Edits to a helical minibinder against a DUF7907 domain-containing protein

The surface covered by the binder consists mostly of loops, with a few strand residues, and mixes hydrophobic with polar side chains. It belongs to a DUF7907 domain-containing protein from the fungal family Cordycipitaceae, of which the sequence may represent one domain. All structures and outcomes here come from computation, and none has been measured.

Target sequence: MKTAALANFTLASAMAVSAQNYQSKPFNIQIISEDANVNSQYIGACHSGAAIESLCLTTRPVTMHLNSTSERDPDGGLLTWLLPSNPPVDSAMRLVLNPSSNVAQAVFYPGPSGGEYVKFTDDKLVLLSNVDDTKVPIEAGNTKAFQRWFICDSYYSSYRYKTLSWVYGNAPPQNPTCVKVSVQRNYEEA

Starting binder: QEKEKKKKRKIRMLKFLLQFVVLNIKALKKAEEDGSDEEAKFILKSQLEKTIDMASDVLKALKKEQ

Folding the sequences together gives this model.
Amino acid sequence: MKTAALANFTLASAMAVSAQNYQSKPFNIQIISEDANVNSQYIGACHSGAAIESLCLTTRPVTMHLNSTSERDPDGGLLTWLLPSNPPVDSAMRLVLNPSSNVAQAVFYPGPSGGEYVKFTDDKLVLLSNVDDTKVPIEAGNTKAFQRWFICDSYYSSYRYKTLSWVYGNAPPQNPTCVKVSVQRNYEEA
Amino acid sequence: QEKEKKKKRKIRMLKFLLQFVVLNIKALKKAEEDGSDEEAKFILKSQLEKTIDMASDVLKALKKEQ
């Protein structure tokens, strides 16, 4: 395996894109913003019901990983936090749309099903899309990186937090509490 | 009045998501024809699945208000 890994990684990585076989070094994520009330804080995992945690704004970081399908691209995959259940389970970030708005809140949900494929570019969290929903009319044909991240007051199952959120389209967030942010990866060195 | 505003927003979001679905299907078809690599096709399939799921959720929310 290891001796043939380079050639096998090239072919196996292409073939195993759907399998989450690789885990990154540990990191936390930090919020960068012109708004002093949110700047330099971190994203935690805040209880939001049955094994579901909100990606909440906190002063104490939690350890996260990317679970990816390829060592060829260590910057792409599912953003995960280890749910301290018995047995422990990786919870992947997914985006949950408020149906009455253009704002989706981020939650950690146990297992990889429904997890959002994300990337880090220059240590900034992005979503890749072949559809540019910031254009009117919406455009397709070129995969681009988007960073429409915000911190918004959100509810999930009667829990309320300031959470990492994504805004679809070219309109301002349809939640007046939203503050524009960048999401930075900070590797934790063991 | 507030209910009617929320209903209109859901319909607008559903229309937006359906446009997104159509464009993702076209992009996936082109990627298959062009022989795009597996990672590119995976991203397109993942985005299509999630967009369909979101559209389904919006539709469920609309049915609850009826």

The 66-residue binder meets this surface with two helices. Each mutant is made from, and compared with, the best design so far, called the working design. All edits are in the binder.

1. The edit p.Glu38Tyr replaces a helix 2 glutamate that has no steady target contact. The interaction is predicted to be undisturbed, and the edit is not kept. The tyrosine only grazes target Thr69, apparently too peripheral a contact to matter.

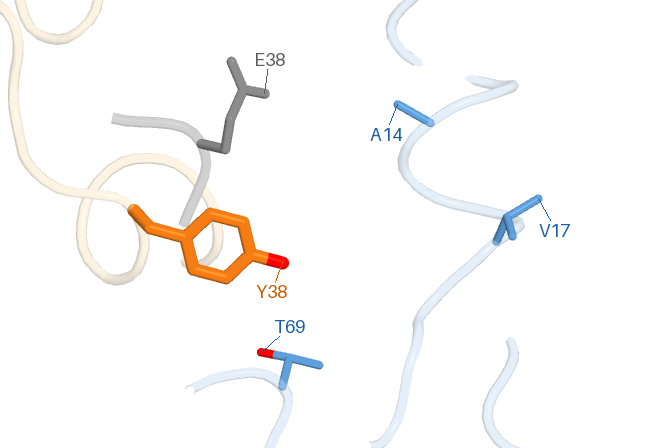
Edit p.Glu38Tyr with target Ala14, Val17 and Thr69; close-ups show the old side chain in gray, the new in orange and target residues in blue. Only one of the repeated predictions is pictured each time, with dashes for its possible hydrogen bonds; the text goes by what most predictions agree on, which may be fewer bonds.

2. In p.Gln47His, the helix 2 glutamine lying against target Ser129 becomes histidine. If this edit is made, binding is expected to be comparable, so Gln47 stays. Histidine retains that contact and hydrogen-bonds to the backbone of target Leu128, suggesting that either polar side chain suits this strand.

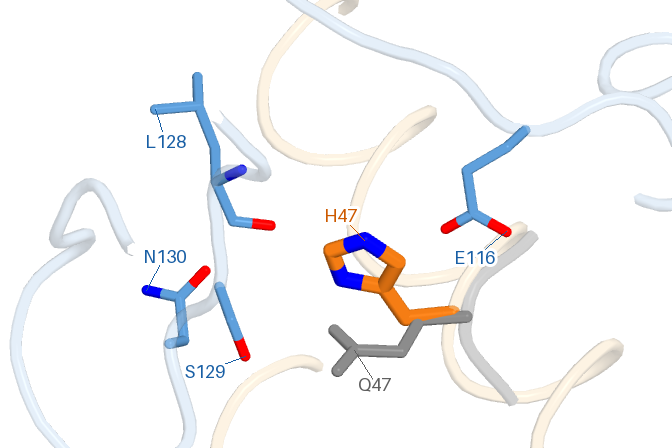
Edit p.Gln47His with target Glu116, Leu128, Ser129 and Asn130.

3. The mutant p.Arg9Asn/p.Leu48Arg changes a helix 1 arginine resting on target Ser100 and a helix 2 leucine without a steady partner. After these edits, the binder is predicted to bind tighter, and this becomes the working design. Asn9 still meets Ser100, Arg48 has no steady contact, and binder Leu23 gains target Glu139. These small differences do not explain the gain, and neither edit can be credited alone.

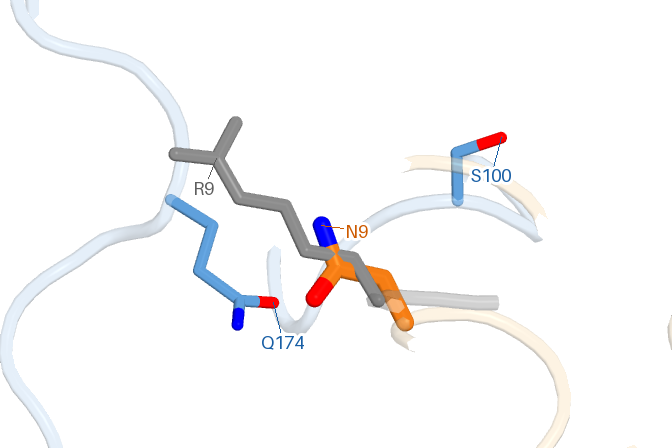
Edit p.Arg9Asn with target Ser100 and Gln174.

4. The edit p.Leu44Ile alters the helix 2 leucine that touches target Asn130. Due to this edit, the modelled interaction is reinforced, and Ile44 joins the working design. The partner is still Asn130, so the benefit may come from shape, with a side chain branched nearer the backbone fitting this loop better.

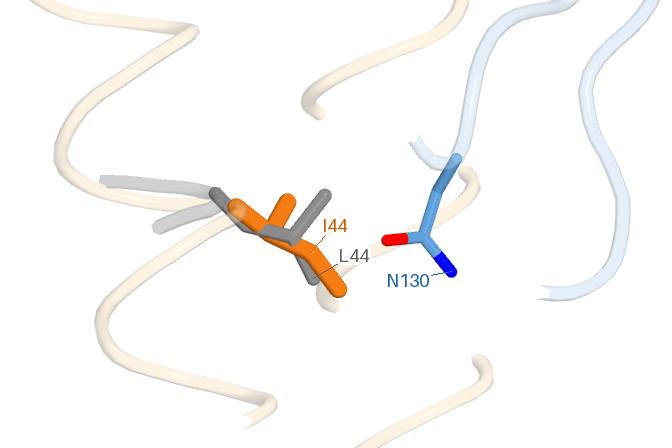
Edit p.Leu44Ile with target Asn130.

5. The mutant p.Phe16Leu/p.Glu38Tyr pairs the peripheral tyrosine with a change in helix 1, where Phe16 spans target Asp133, Ile138, Tyr168 and Gly169. With these edits, binding is expected to be poorer, and both are dropped. Leu16 reaches only Tyr168, Tyr38 finds no steady partner, and binder Lys50 loses its hydrogen bond to the target Gly115 backbone. Since Tyr38 alone was neutral earlier, losing the broad aromatic ring is the probable cause.

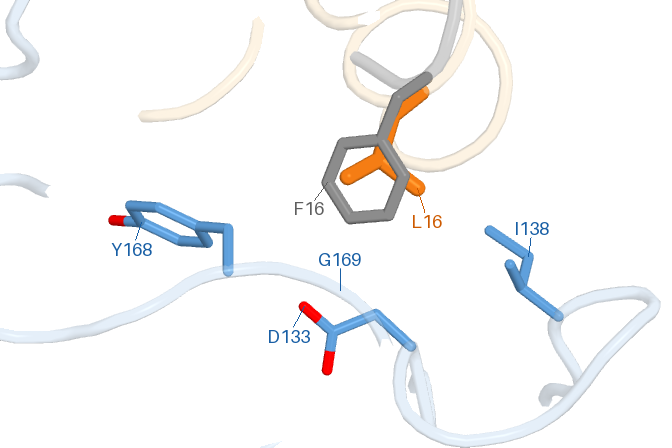
Edit p.Phe16Leu with target Asp133, Ile138, Tyr168 and Gly169.

6. In p.Ile44Leu/p.Gln47Tyr, leucine returns beside target Asn130, and tyrosine replaces a glutamine that now hydrogen-bonds to target Ser129. After these edits, the binder is predicted to bind much more loosely, and the mutant is discarded. Both positions keep their neighbours, but the Ser129 hydrogen bond disappears, as does the contact of binder Phe20 with target Ile138. Undoing Ile44 probably explains part of the loss, and tyrosine may be too long where histidine fitted.

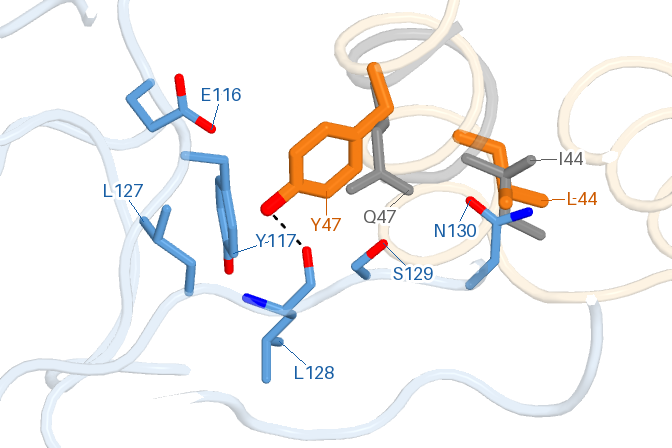
Edits p.Ile44Leu/p.Gln47Tyr with target Leu128, Ser129, Asn130 and nearby residues.

7. The mutant p.Glu38Tyr/p.Lys50Asn changes the unengaged glutamate and the helix 2 lysine that bonds to the target Gly115 backbone and lies along Glu116. The interaction is expected to be essentially unchanged, and the working design stands. Asn50 hydrogen-bonds to both, while Tyr38 rests on target Thr69. Binder Asp53 gains a salt bridge to target Arg94, but binder Lys10 loses its bond to target Ser100. Position 50 apparently does not need a positive charge.

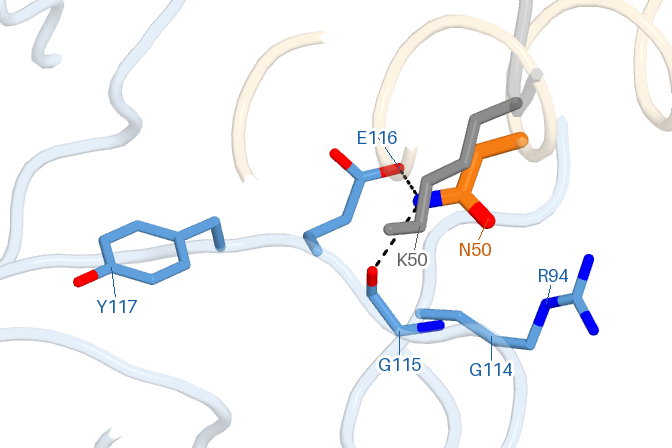
Edit p.Lys50Asn with target Arg94, Gly114, Gly115, Glu116 and Tyr117.

8. The edit p.Glu38Tyr is now made alone in the current working design, where Glu38 still lacks a steady partner. Binding is predicted to be comparable, and Glu38 is retained. This time the ring brushes target Ala16, and its shifting neighbours suggest that it has no defined site.

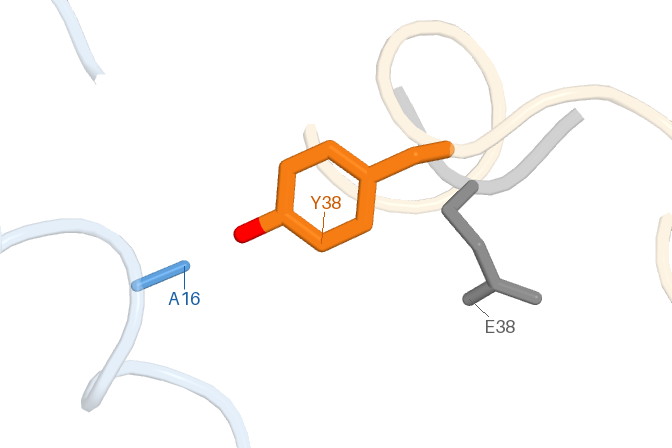
Edit p.Glu38Tyr with target Ala16.

9. The mutant p.Glu38Tyr/p.Met54Tyr also replaces the helix 2 methionine that sits on target Leu97 and Tyr168. After these edits, the binder is expected to bind more loosely, so neither is kept. Tyr38 has no steady contact. Tyr54 keeps the methionine's partners and hydrogen-bonds to target Tyr168 and the Leu95 backbone. However, binder Lys50 trades Gly115 for Tyr168, and binder Lys10 and Ala61 leave target Pro99, suggesting that the rigid ring disturbs the surrounding fit.

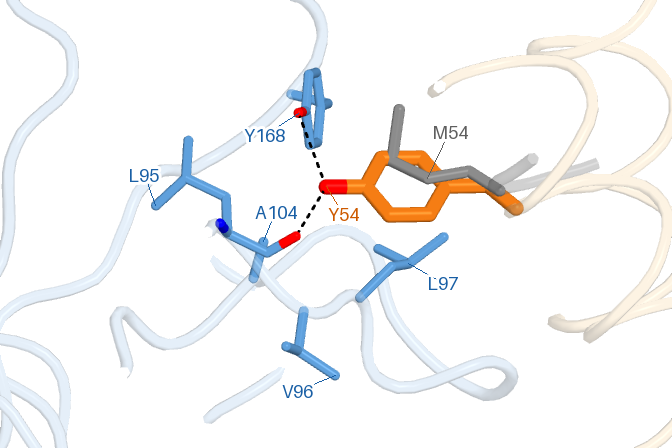
Edit p.Met54Tyr with target Leu95, Val96, Leu97 and Tyr168.

10. In p.Lys10Ala/p.Met54Tyr, the same methionine edit accompanies shortening of the helix 1 lysine that touches target Pro99 and hydrogen-bonds to Ser100. Due to these edits, the predicted interaction is undermined, and both are rejected. Ala10 barely reaches Pro99 and has no side-chain donor for Ser100, while Tyr54 again accompanies the loss of Lys50's bond to target Gly115. Either edit could contribute.

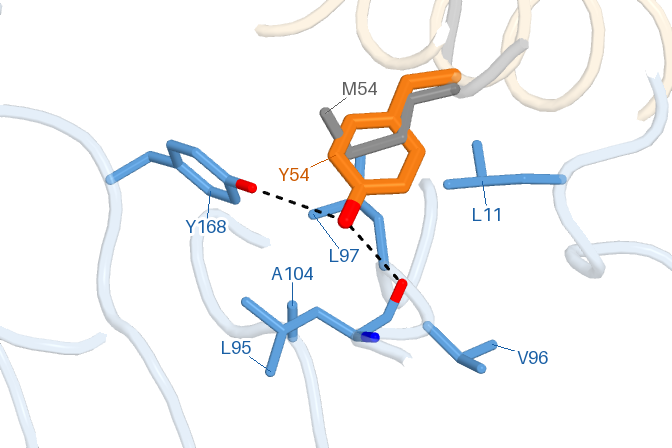
Edit p.Met54Tyr with target Leu95, Leu97, Ala104 and Tyr168.

11. The edit p.Thr51Lys puts a long, charged side chain at a helix 2 position with no steady target contact. If it is made, binding is expected to be far poorer, so Thr51 stays. Lys51 forms a salt bridge with target Glu116, but the binder shifts, and its Asn9 and Lys10 lose their hold on the target's Pro99–Ser100 loop. The new charge pair seems not to repay that displacement.

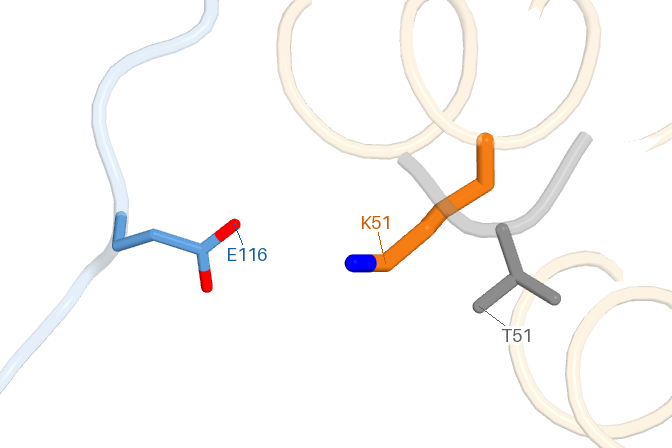
Edit p.Thr51Lys with target Glu116.

12. The edit p.Met54Tyr is made alone, replacing the methionine against target Leu97 and Tyr168. After it, the binder is predicted to bind more loosely, and Met54 remains. Tyrosine again bonds to target Leu95 and Tyr168, and binder Lys50 again abandons Gly115. This edit thus suffices for a predicted loss, perhaps because flexible methionine fills the hydrophobic site without rearranging its neighbours.

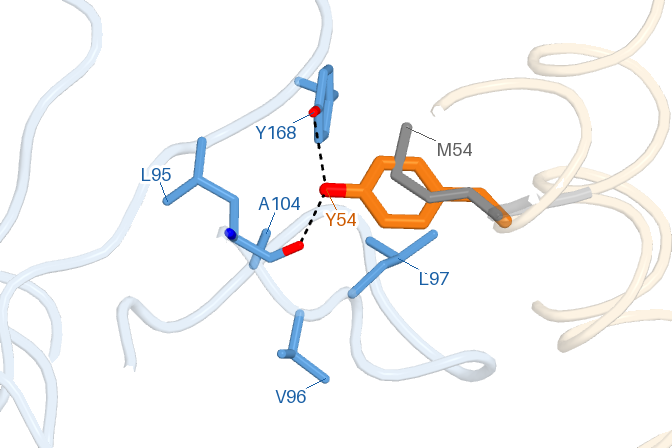
Edit p.Met54Tyr with target Leu95, Val96, Leu97, Ala104 and Tyr168.

13. The mutant p.Asn24Phe/p.Glu38Tyr changes a helix 1 asparagine that just reaches target Val131, along with the peripheral glutamate. Due to these edits, the modelled interaction is severely undermined, and neither is adopted. Phe24 settles against Val131, Tyr38 has no steady partner, and binder Leu23 loses target Glu139. Tyr38 alone was neutral in this design, which implicates Phe24. Crowding is possible, but the contacts do not explain so large a loss.

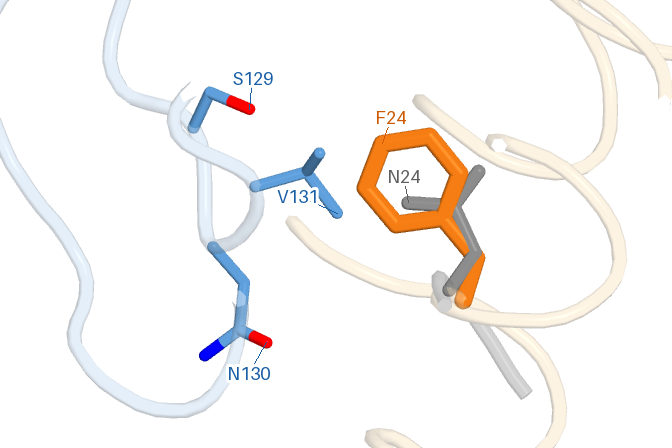
Edit p.Asn24Phe with target Ser129, Asn130 and Val131.

14. In p.Ala40Glu/p.Ser46Thr, two small helix 2 residues without steady target contacts are enlarged. If these edits are made, binding is expected to be poorer, and the working design is unchanged. Glu40 hydrogen-bonds to target Asn130 and Thr143, Thr46 stays unengaged, and binder Phe20 loses target Ile138. Taking a carboxylate out of water may cost more than its bonds return, although the two edits cannot be separated.

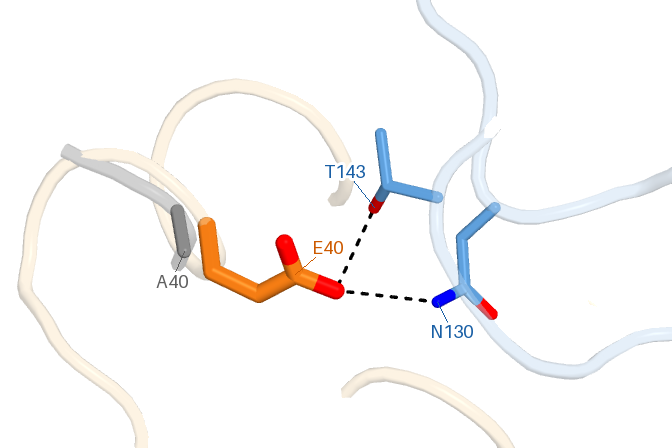
Edit p.Ala40Glu with target Asn130 and Thr143.

15. The mutant p.Lys10Arg/p.Met13Gln alters helix 1, where Lys10 holds target Pro99 and Ser100, and Met13 lies on target Leu97, Asn102 and Tyr168. After these edits, the binder is predicted to bind far more loosely, and both are discarded. Arg10 touches only Ser100, without the hydrogen bond. Gln13 leaves Leu97 and Tyr168 and merely skims nearby loop residues, while binder Gln47 loses target Ser129. A polar amide probably suits the hydrophobic site poorly, though arginine may share responsibility.

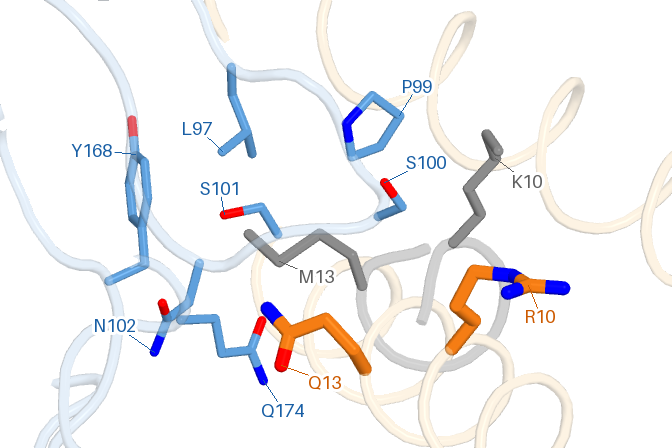
Edits p.Lys10Arg/p.Met13Gln with target Leu97, Pro99, Ser100, Asn102 and Tyr168.

16. In p.Lys6Gln/p.Leu17Lys, the helix 1 residues replaced are a lysine against target Ser100 and a leucine that lightly touches target Leu97. Due to these edits, the predicted interaction is greatly undermined, and the mutant is rejected. The binder cannot be placed reliably, so no new contacts can be assigned. A charge at position 17 could disrupt hydrophobic packing near Leu97 or between the helices, but neither edit is tested alone.

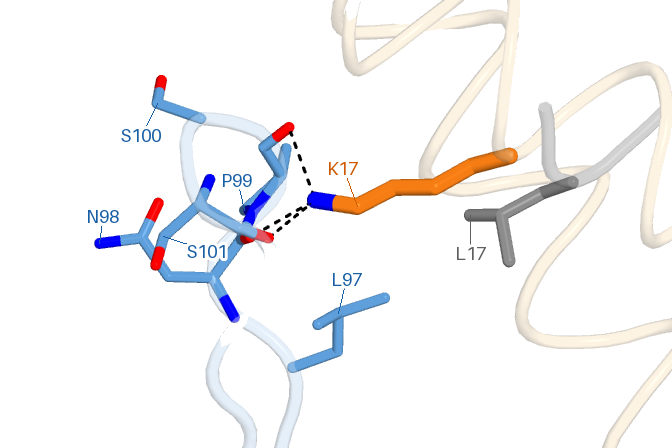
Edit p.Leu17Lys with target Leu97, Asn98, Pro99, Ser100 and Ser101.

The best design overall is that of mutant 4, carrying p.Arg9Asn/p.Leu44Ile/p.Leu48Arg. It is predicted to bind far better than the starting binder, with a confidently modelled interface.

Final binder: QEKEKKKKNKIRMLKFLLQFVVLNIKALKKAEEDGSDEEAKFIIKSQREKTIDMASDVLKALKKEQ

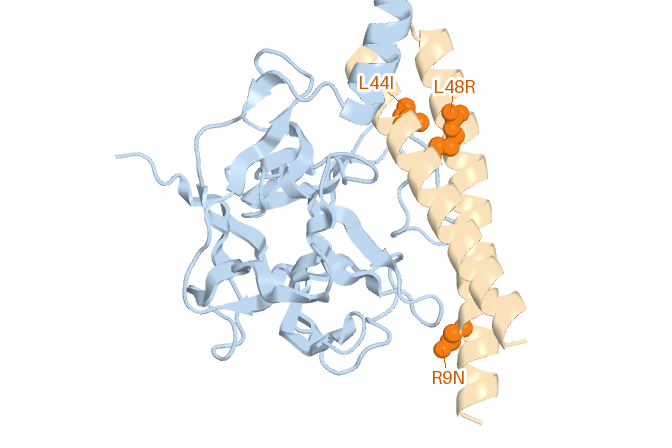
The whole final complex, with the target in pale blue, the binder in pale orange and the side chains that differ from the start as orange spheres.

For this target, the predictions favor a hydrophobic centre: flexible methionines at binder positions 13 and 54 over target Leu97 and Tyr168, and a broad aromatic ring at 16 between target Asp133, Ile138 and Tyr168. Binder Phe20 and Leu23 cover target Val131 and Ile138, and Phe42 and Ile43 cover target Tyr117, although none of these is varied. Against target Asn130, isoleucine is preferred to leucine at 44.

Around this centre, the predictions favor polar partners for the target's serines and backbone: lysine at binder position 10 for Ser100, glutamine or histidine at 47 for Ser129, and lysine or asparagine at 50 for Gly115. Asn9 and Arg48 are supported only as a pair, and position 38 accepts glutamate or tyrosine.

The predictions argue against tyrosine at 54 and lysine at 51. Less certainly, since these edits come in pairs, they disfavor large rings at 24 and 47, leucine at 16, glutamate at 40, and polar or charged residues at 13 and 17. On this surface, a new hydrogen bond or salt bridge appears to be worth little if it disturbs the existing fit.